Student: The target is an IS110 family transposase: MKAFVRNQKNGANDALAICETACRPGIHFVPVKTSKQQDIKALRNTRQLMVEQRTALVNQLRSLLAEYGLIIPVGIQSIQQHLSEFIEDASNELTFTLRRLLCSLRAFIRVVCQIEALLA

The starting minibinder is: DDKKDAKQRIKILQKLIQRAIIKLAEEIEEIIEESNGEDRVIEKFYKRFKRRGKKDDGQYARVIKKFK

Structure prediction before any mutation:
Amino acid sequence: MKAFVRNQKNGANDALAICETACRPGIHFVPVKTSKQQDIKALRNTRQLMVEQRTALVNQLRSLLAEYGLIIPVGIQSIQQHLSEFIEDASNELTFTLRRLLCSLRAFIRVVCQIEALLA
Amino acid sequence: DDKKDAKQRIKILQKLIQRAIIKLAEEIEEIIEESNGEDRVIEKFYKRFKRRGKKDDGQYARVIKKFK
């Protein structure tokens, strides 16, 4: 039951492909409420952990970039675009080393956002 | 079997989060090791990143601590 199998991988899509396989709706039985509730609680806890980590990381990232005069608007929805713009802009004051850090953070935030969306 | 699939999905997602955290930590450590002029800024960032992992629930906090 896979919609499509991708022959090539990029880092962001590996987590999504696995989650698509696992997202099939199951038969819900009322008599197994306690087991189902434990699964829902575990999913919610996992999602909450991810949201907390992502928020904290983004706040750290804003503080770092503000030292270089680079402002990311409030909200998560444009973080990927703004990071890409800052990384690629040769005219700002970011060093090569900081650009590497931003690339790693951008990739991490992308993966976490994709996982969080699948948990919702 | 449907309940098994849900538990398996949770475990897979938890492992993906764990791998992502470890990969980021490894990449930051590599950057710190290779950089001379920027290691103070990045080390400060990384120190705070590691402290946040300590506040996670037990399974994620232990993973982050062990990686350190």

All structures here come from a model, and the binding effects are predicted from them rather than measured.

What does R48->W do? In the binder's second helix, R48 rests against target Q60.

Tutor: Computed binding holds level, so the starting design remains the template, the best design so far. The binder shifts, and tryptophan meets target A56 and L57 and hydrogen-bonds to Q60. Contacts lost elsewhere, including with target L101, may offset this.

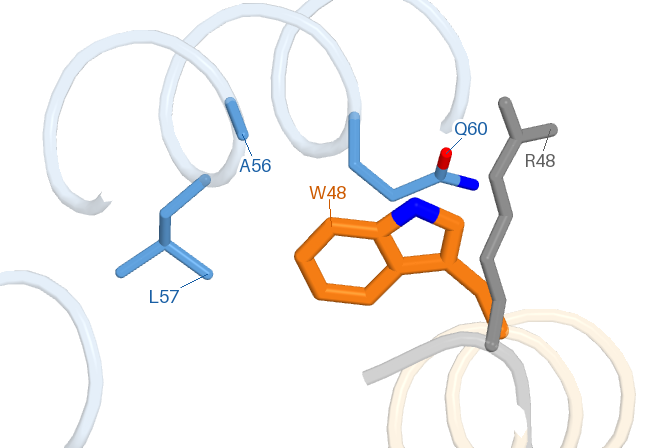
R48->W near target A56, L57 and Q60, with the old side chain gray, the new one orange and target residues blue. Dashes in these pictures mark polar contacts in a single prediction; a bond that most other predictions lack is treated as absent in the text.

Student: What about A20->V in the first helix, where alanine touches target F108?

Tutor: Computed binding goes down sharply. The mutant cannot be placed reliably on the target. Perhaps valine, which branches next to the backbone, fits this helical site poorly.

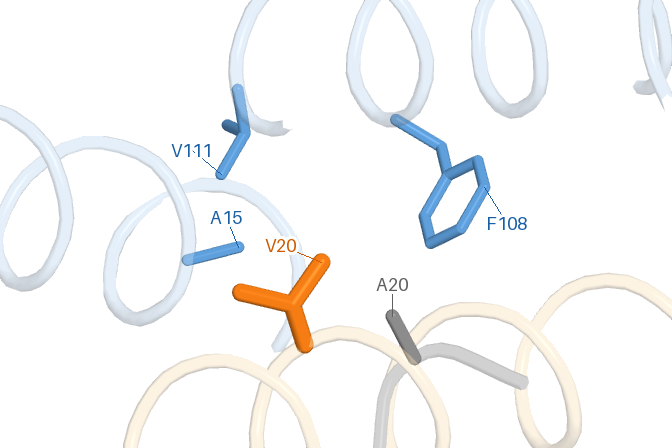
A20->V beside target F108 and V111.

Student: And R52->K? This second-helix arginine lies against target A56.

Tutor: That sends computed binding down. Lysine finds no lasting contact, and the binder shifts. The charge is preserved, so arginine's reach or shape probably matters.

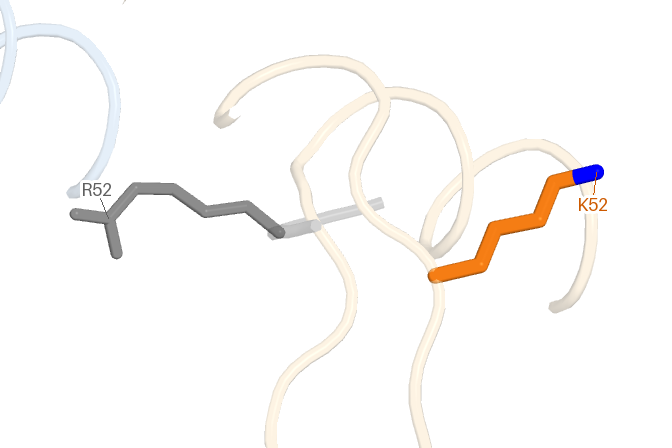
R52->K, with the old binder overlaid on the new placement.

Student: In the first helix, I21 contacts target F108. What happens with I21->N?

Tutor: Computed binding goes up, and this mutant becomes the template. Asparagine still touches F108 and adds a hydrogen bond to target Q53, as does binder Y60. A polar partner for that glutamine plausibly outweighs the contacts lost near the binder's N-terminus.

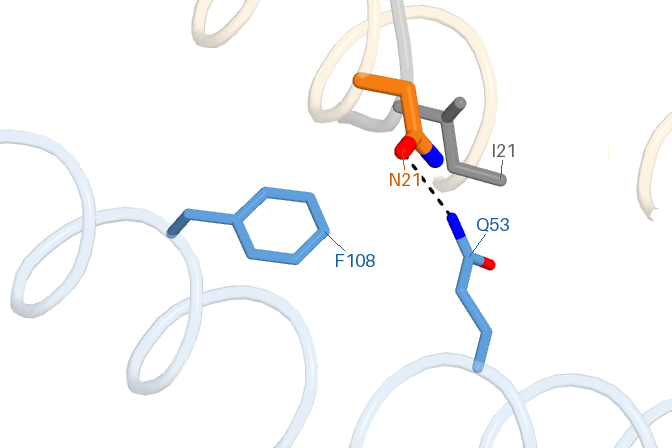
I21->N with target Q53 and F108.

Student: How does I10->L fare? Early in the first helix, I10 touches target A42 and L43.

Tutor: There is little change in computed binding, so isoleucine stays. Leucine keeps both neighbors and adds target T46, but the two similar hydrophobic side chains seem interchangeable here.

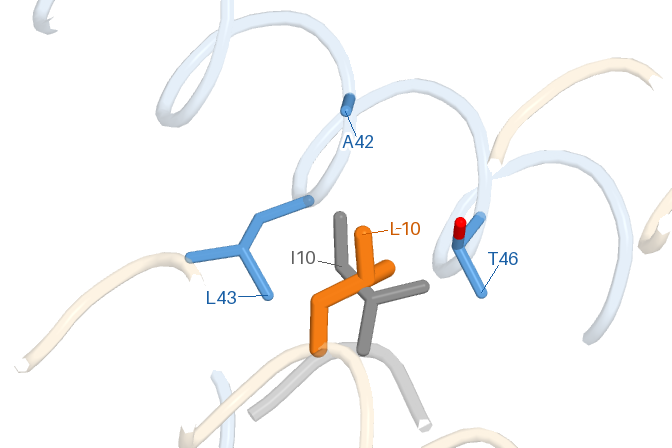
I10->L with target A42, L43 and T46.

Student: And L16->I, where the first helix meets target I115?

Tutor: Computed binding goes down. Isoleucine still touches I115, so the local contacts don't explain it, though distant binder V63 loses target A42.

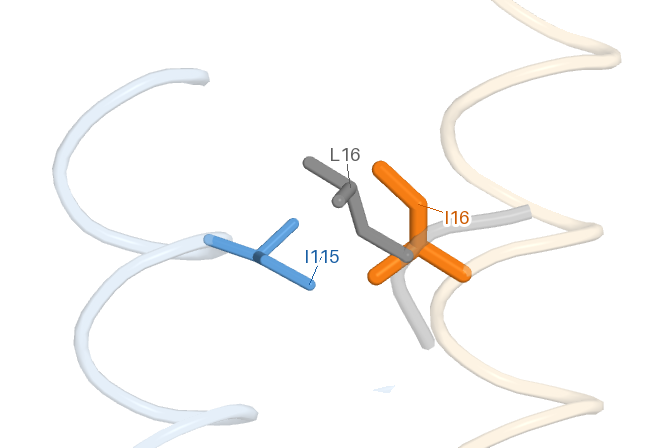
L16->I next to target I115.

Student: What about F45->N? This second-helix ring sits among target L57, Q60, L64, L101 and L105, and its backbone hydrogen-bonds to Q60.

Tutor: Computed binding goes far down, and no dependable arrangement of the complex emerges. A small polar amide presumably cannot replace a large nonpolar ring in this leucine-lined pocket.

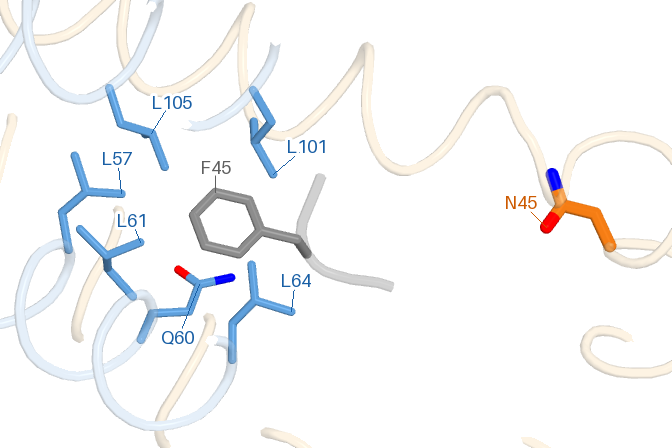
F45->N overlaid on the template's placement, amid target L57, Q60, L64, L101 and L105.

Student: What comes of E27->N + K44->L? First-helix E27 hydrogen-bonds to target S104, while second-helix K44 only grazes target Q60.

Tutor: Together they take computed binding down. The shorter asparagine loses the hydrogen bond and hardly reaches S104, while leucine remains at the fringe of Q60. The lost bond is a plausible cause, but neither mutation is tested alone.

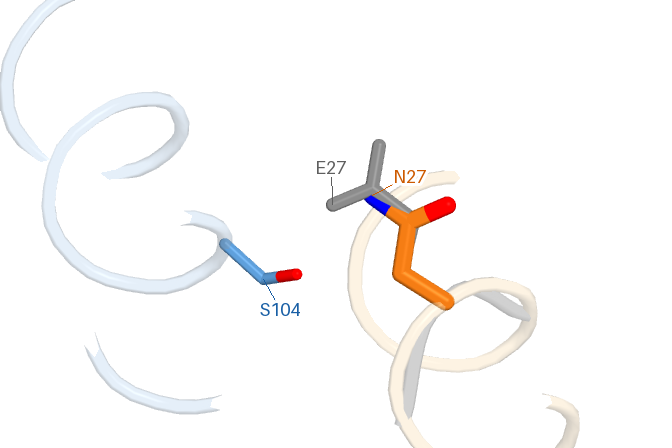
E27->N beside target S104.

Student: Back at the binder alanine facing target F108, what does A20->M do?

Tutor: Computed binding stays about the same, and the template keeps alanine. Methionine extends across target F108, V111, V112 and I115, while binder I17 loses I115. Since a longer, flexible side chain fits, valine's problem was probably branching rather than size.

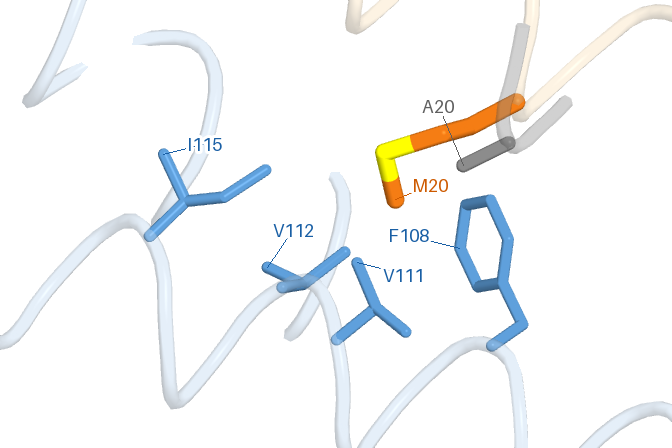
A20->M with target F108, V111, V112 and I115.

Student: What if R48->W is made on the current template, where arginine still touches target Q60?

Tutor: This time computed binding goes up, and the mutation joins I21->N in the template. Tryptophan again covers target A56 and L57 and hydrogen-bonds to Q60, but binder I42 now gains target L101 instead of losing it. N21 may help seat the binder so that the ring fits without a shift.

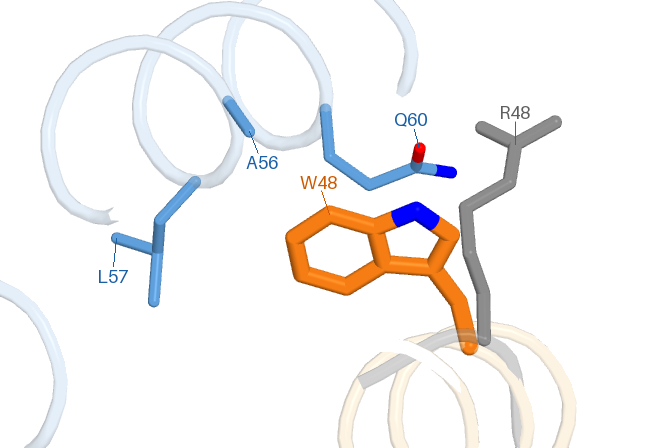
R48->W against target A56, L57 and Q60.

Student: And W48->Y + R52->M? That replaces the same tryptophan and the arginine beside target A56.

Tutor: Computed binding goes down. The binder shifts, and both new side chains settle against target Q53, leaving their former partners. Uncovering the patch around target A56 and L57 probably hurts, though the blame cannot be divided.

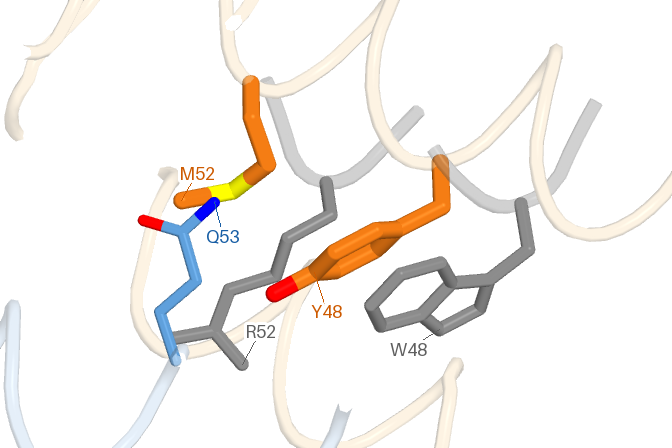
W48->Y + R52->M near target Q53.

Student: How about I31->V + D39->P? First-helix I31 touches target R100 and L101, and the binder's loop residue D39 skims target T95, T97 and L98.

Tutor: The pair brings computed binding down. Valine keeps R100 but trades L101 for T97, which proline also touches. Less hydrophobic cover on L101 or a stiffer loop could be responsible.

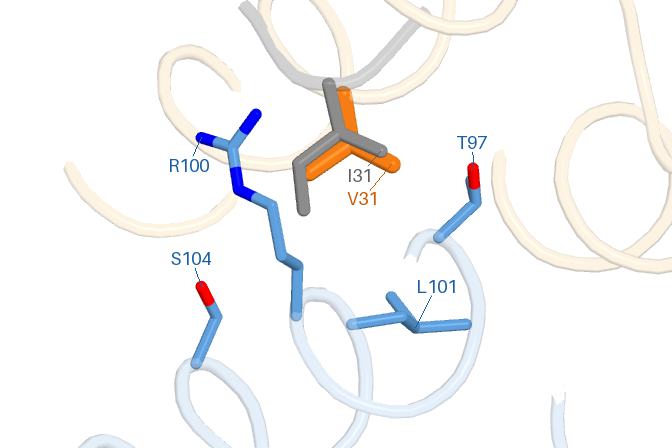
I31->V with target T97, R100, L101 and S104.

Student: What of R9->G + I31->E? Both are in the first helix, with R9 just brushing target L43 and I31 against target R100 and L101.

Tutor: Computed binding goes down steeply. Glycine makes no stable contact, while glutamate touches target T97 and forms a salt bridge with R100 but leaves L101. The bridge may not repay the lost hydrophobic contact, and glycine may also loosen the helix.

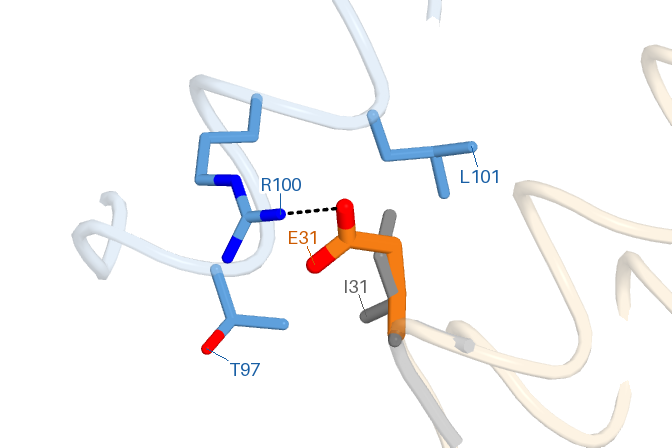
I31->E with target T97, R100 and L101.

Student: Near the binder's N-terminus, K3 scarcely reaches target D39. Does K3->H matter?

Tutor: Computed binding is essentially unchanged, so lysine stays. Histidine lies against target S35 and K36 and hydrogen-bonds to target D39. Such contacts at the rim may be too exposed to water to add much.

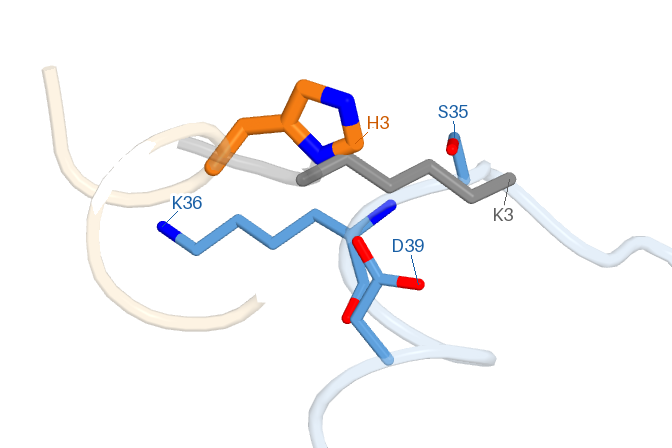
K3->H near target S35, K36 and D39.

Student: What about I10->A + E34->D, toward opposite ends of the first helix? I10 touches target A42 and L43, and E34 forms a salt bridge with target R100.

Tutor: Computed binding goes up, and both mutations enter the template. Alanine keeps L43, and aspartate keeps the bridge. The binder shifts, bringing its A6 to target I40 and its K7 to target D39, while its R9 hydrogen-bonds to the backbone of target L119. Shorter side chains may let the helix settle better, but neither mutation can be credited alone.

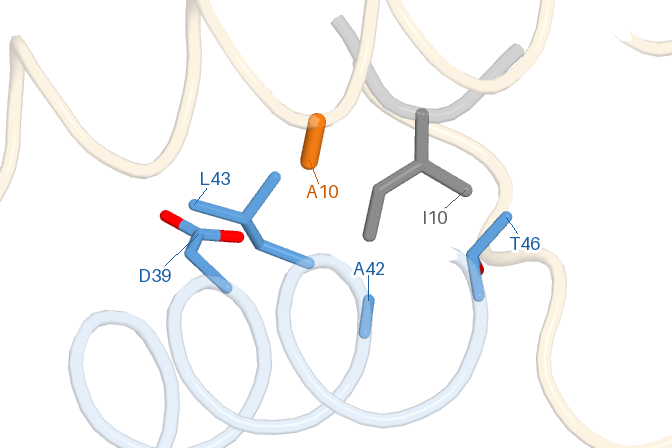
I10->A with target D39, A42, L43 and T46.

Student: And E27->Q + D56->Y? E27 hydrogen-bonds to target S104, and second-helix D56 rests on target Q53.

Tutor: With this mutant, computed binding goes down. Glutamine keeps the bond, and tyrosine touches target E52 and Q53, so the local contacts offer no clear reason. Farther off, binder R9 loses target L119 and binder L13 loses target L43, which may contribute.

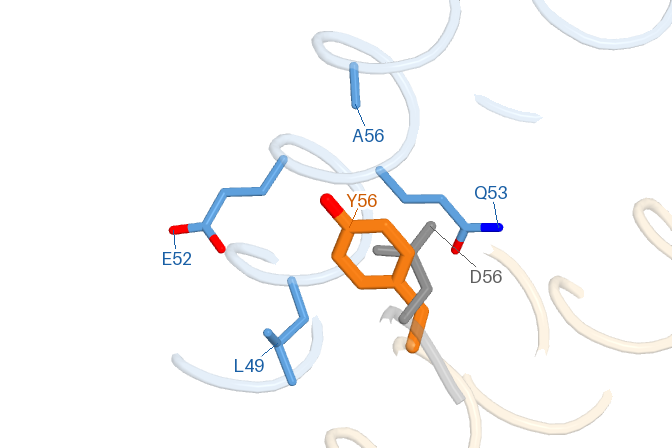
D56->Y with target L49, E52, Q53 and A56.

Student: Which design comes out best overall?

Tutor: The one carrying I10->A + I21->N + E34->D + R48->W. Its computed binding is far above that of the start, and its interface is predicted with confidence.

Its sequence is: DDKKDAKQRAKILQKLIQRANIKLAEEIEEIIEDSNGEDRVIEKFYKWFKRRGKKDDGQYARVIKKFK

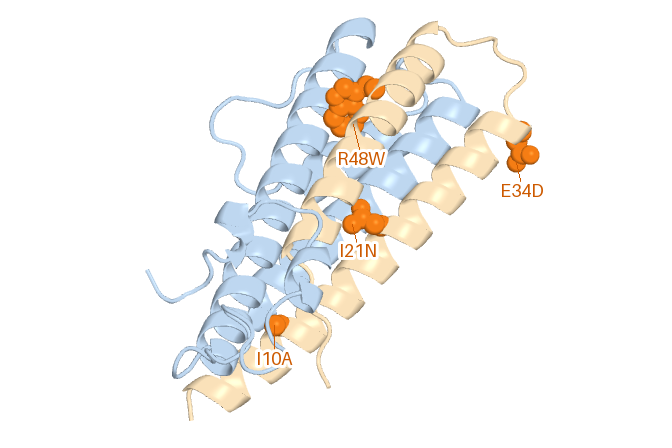
The final complex, with the target pale blue, the binder pale orange and the side chains that differ from the start as orange spheres.

Student: So what does this target want from a binder?

Tutor: The predictions favor two helices presenting a hydrophobic face with a few well-placed polar groups. On the binder's second helix, that means phenylalanine at 45 in the target's leucine pocket, tryptophan at 48 over target A56, L57 and Q60, and arginine at 52. The tryptophan helps computed binding only once binder position 21 is asparagine, which hydrogen-bonds to target Q53.

On the first helix, they favor leucine at 16 against target I115 and alanine or methionine at 20 against target F108. Paired mutations suggest, less firmly, glutamate at 27 for target S104, isoleucine at 31 for target L101, and alanine at 10 together with aspartate at 34, the partner of target R100.

They disfavor a small polar residue at binder position 45, branching next to the backbone at 16 or 20, and lysine at 52. Extra contacts alone, as at binder positions 3, 10 and 20, need not raise predicted binding.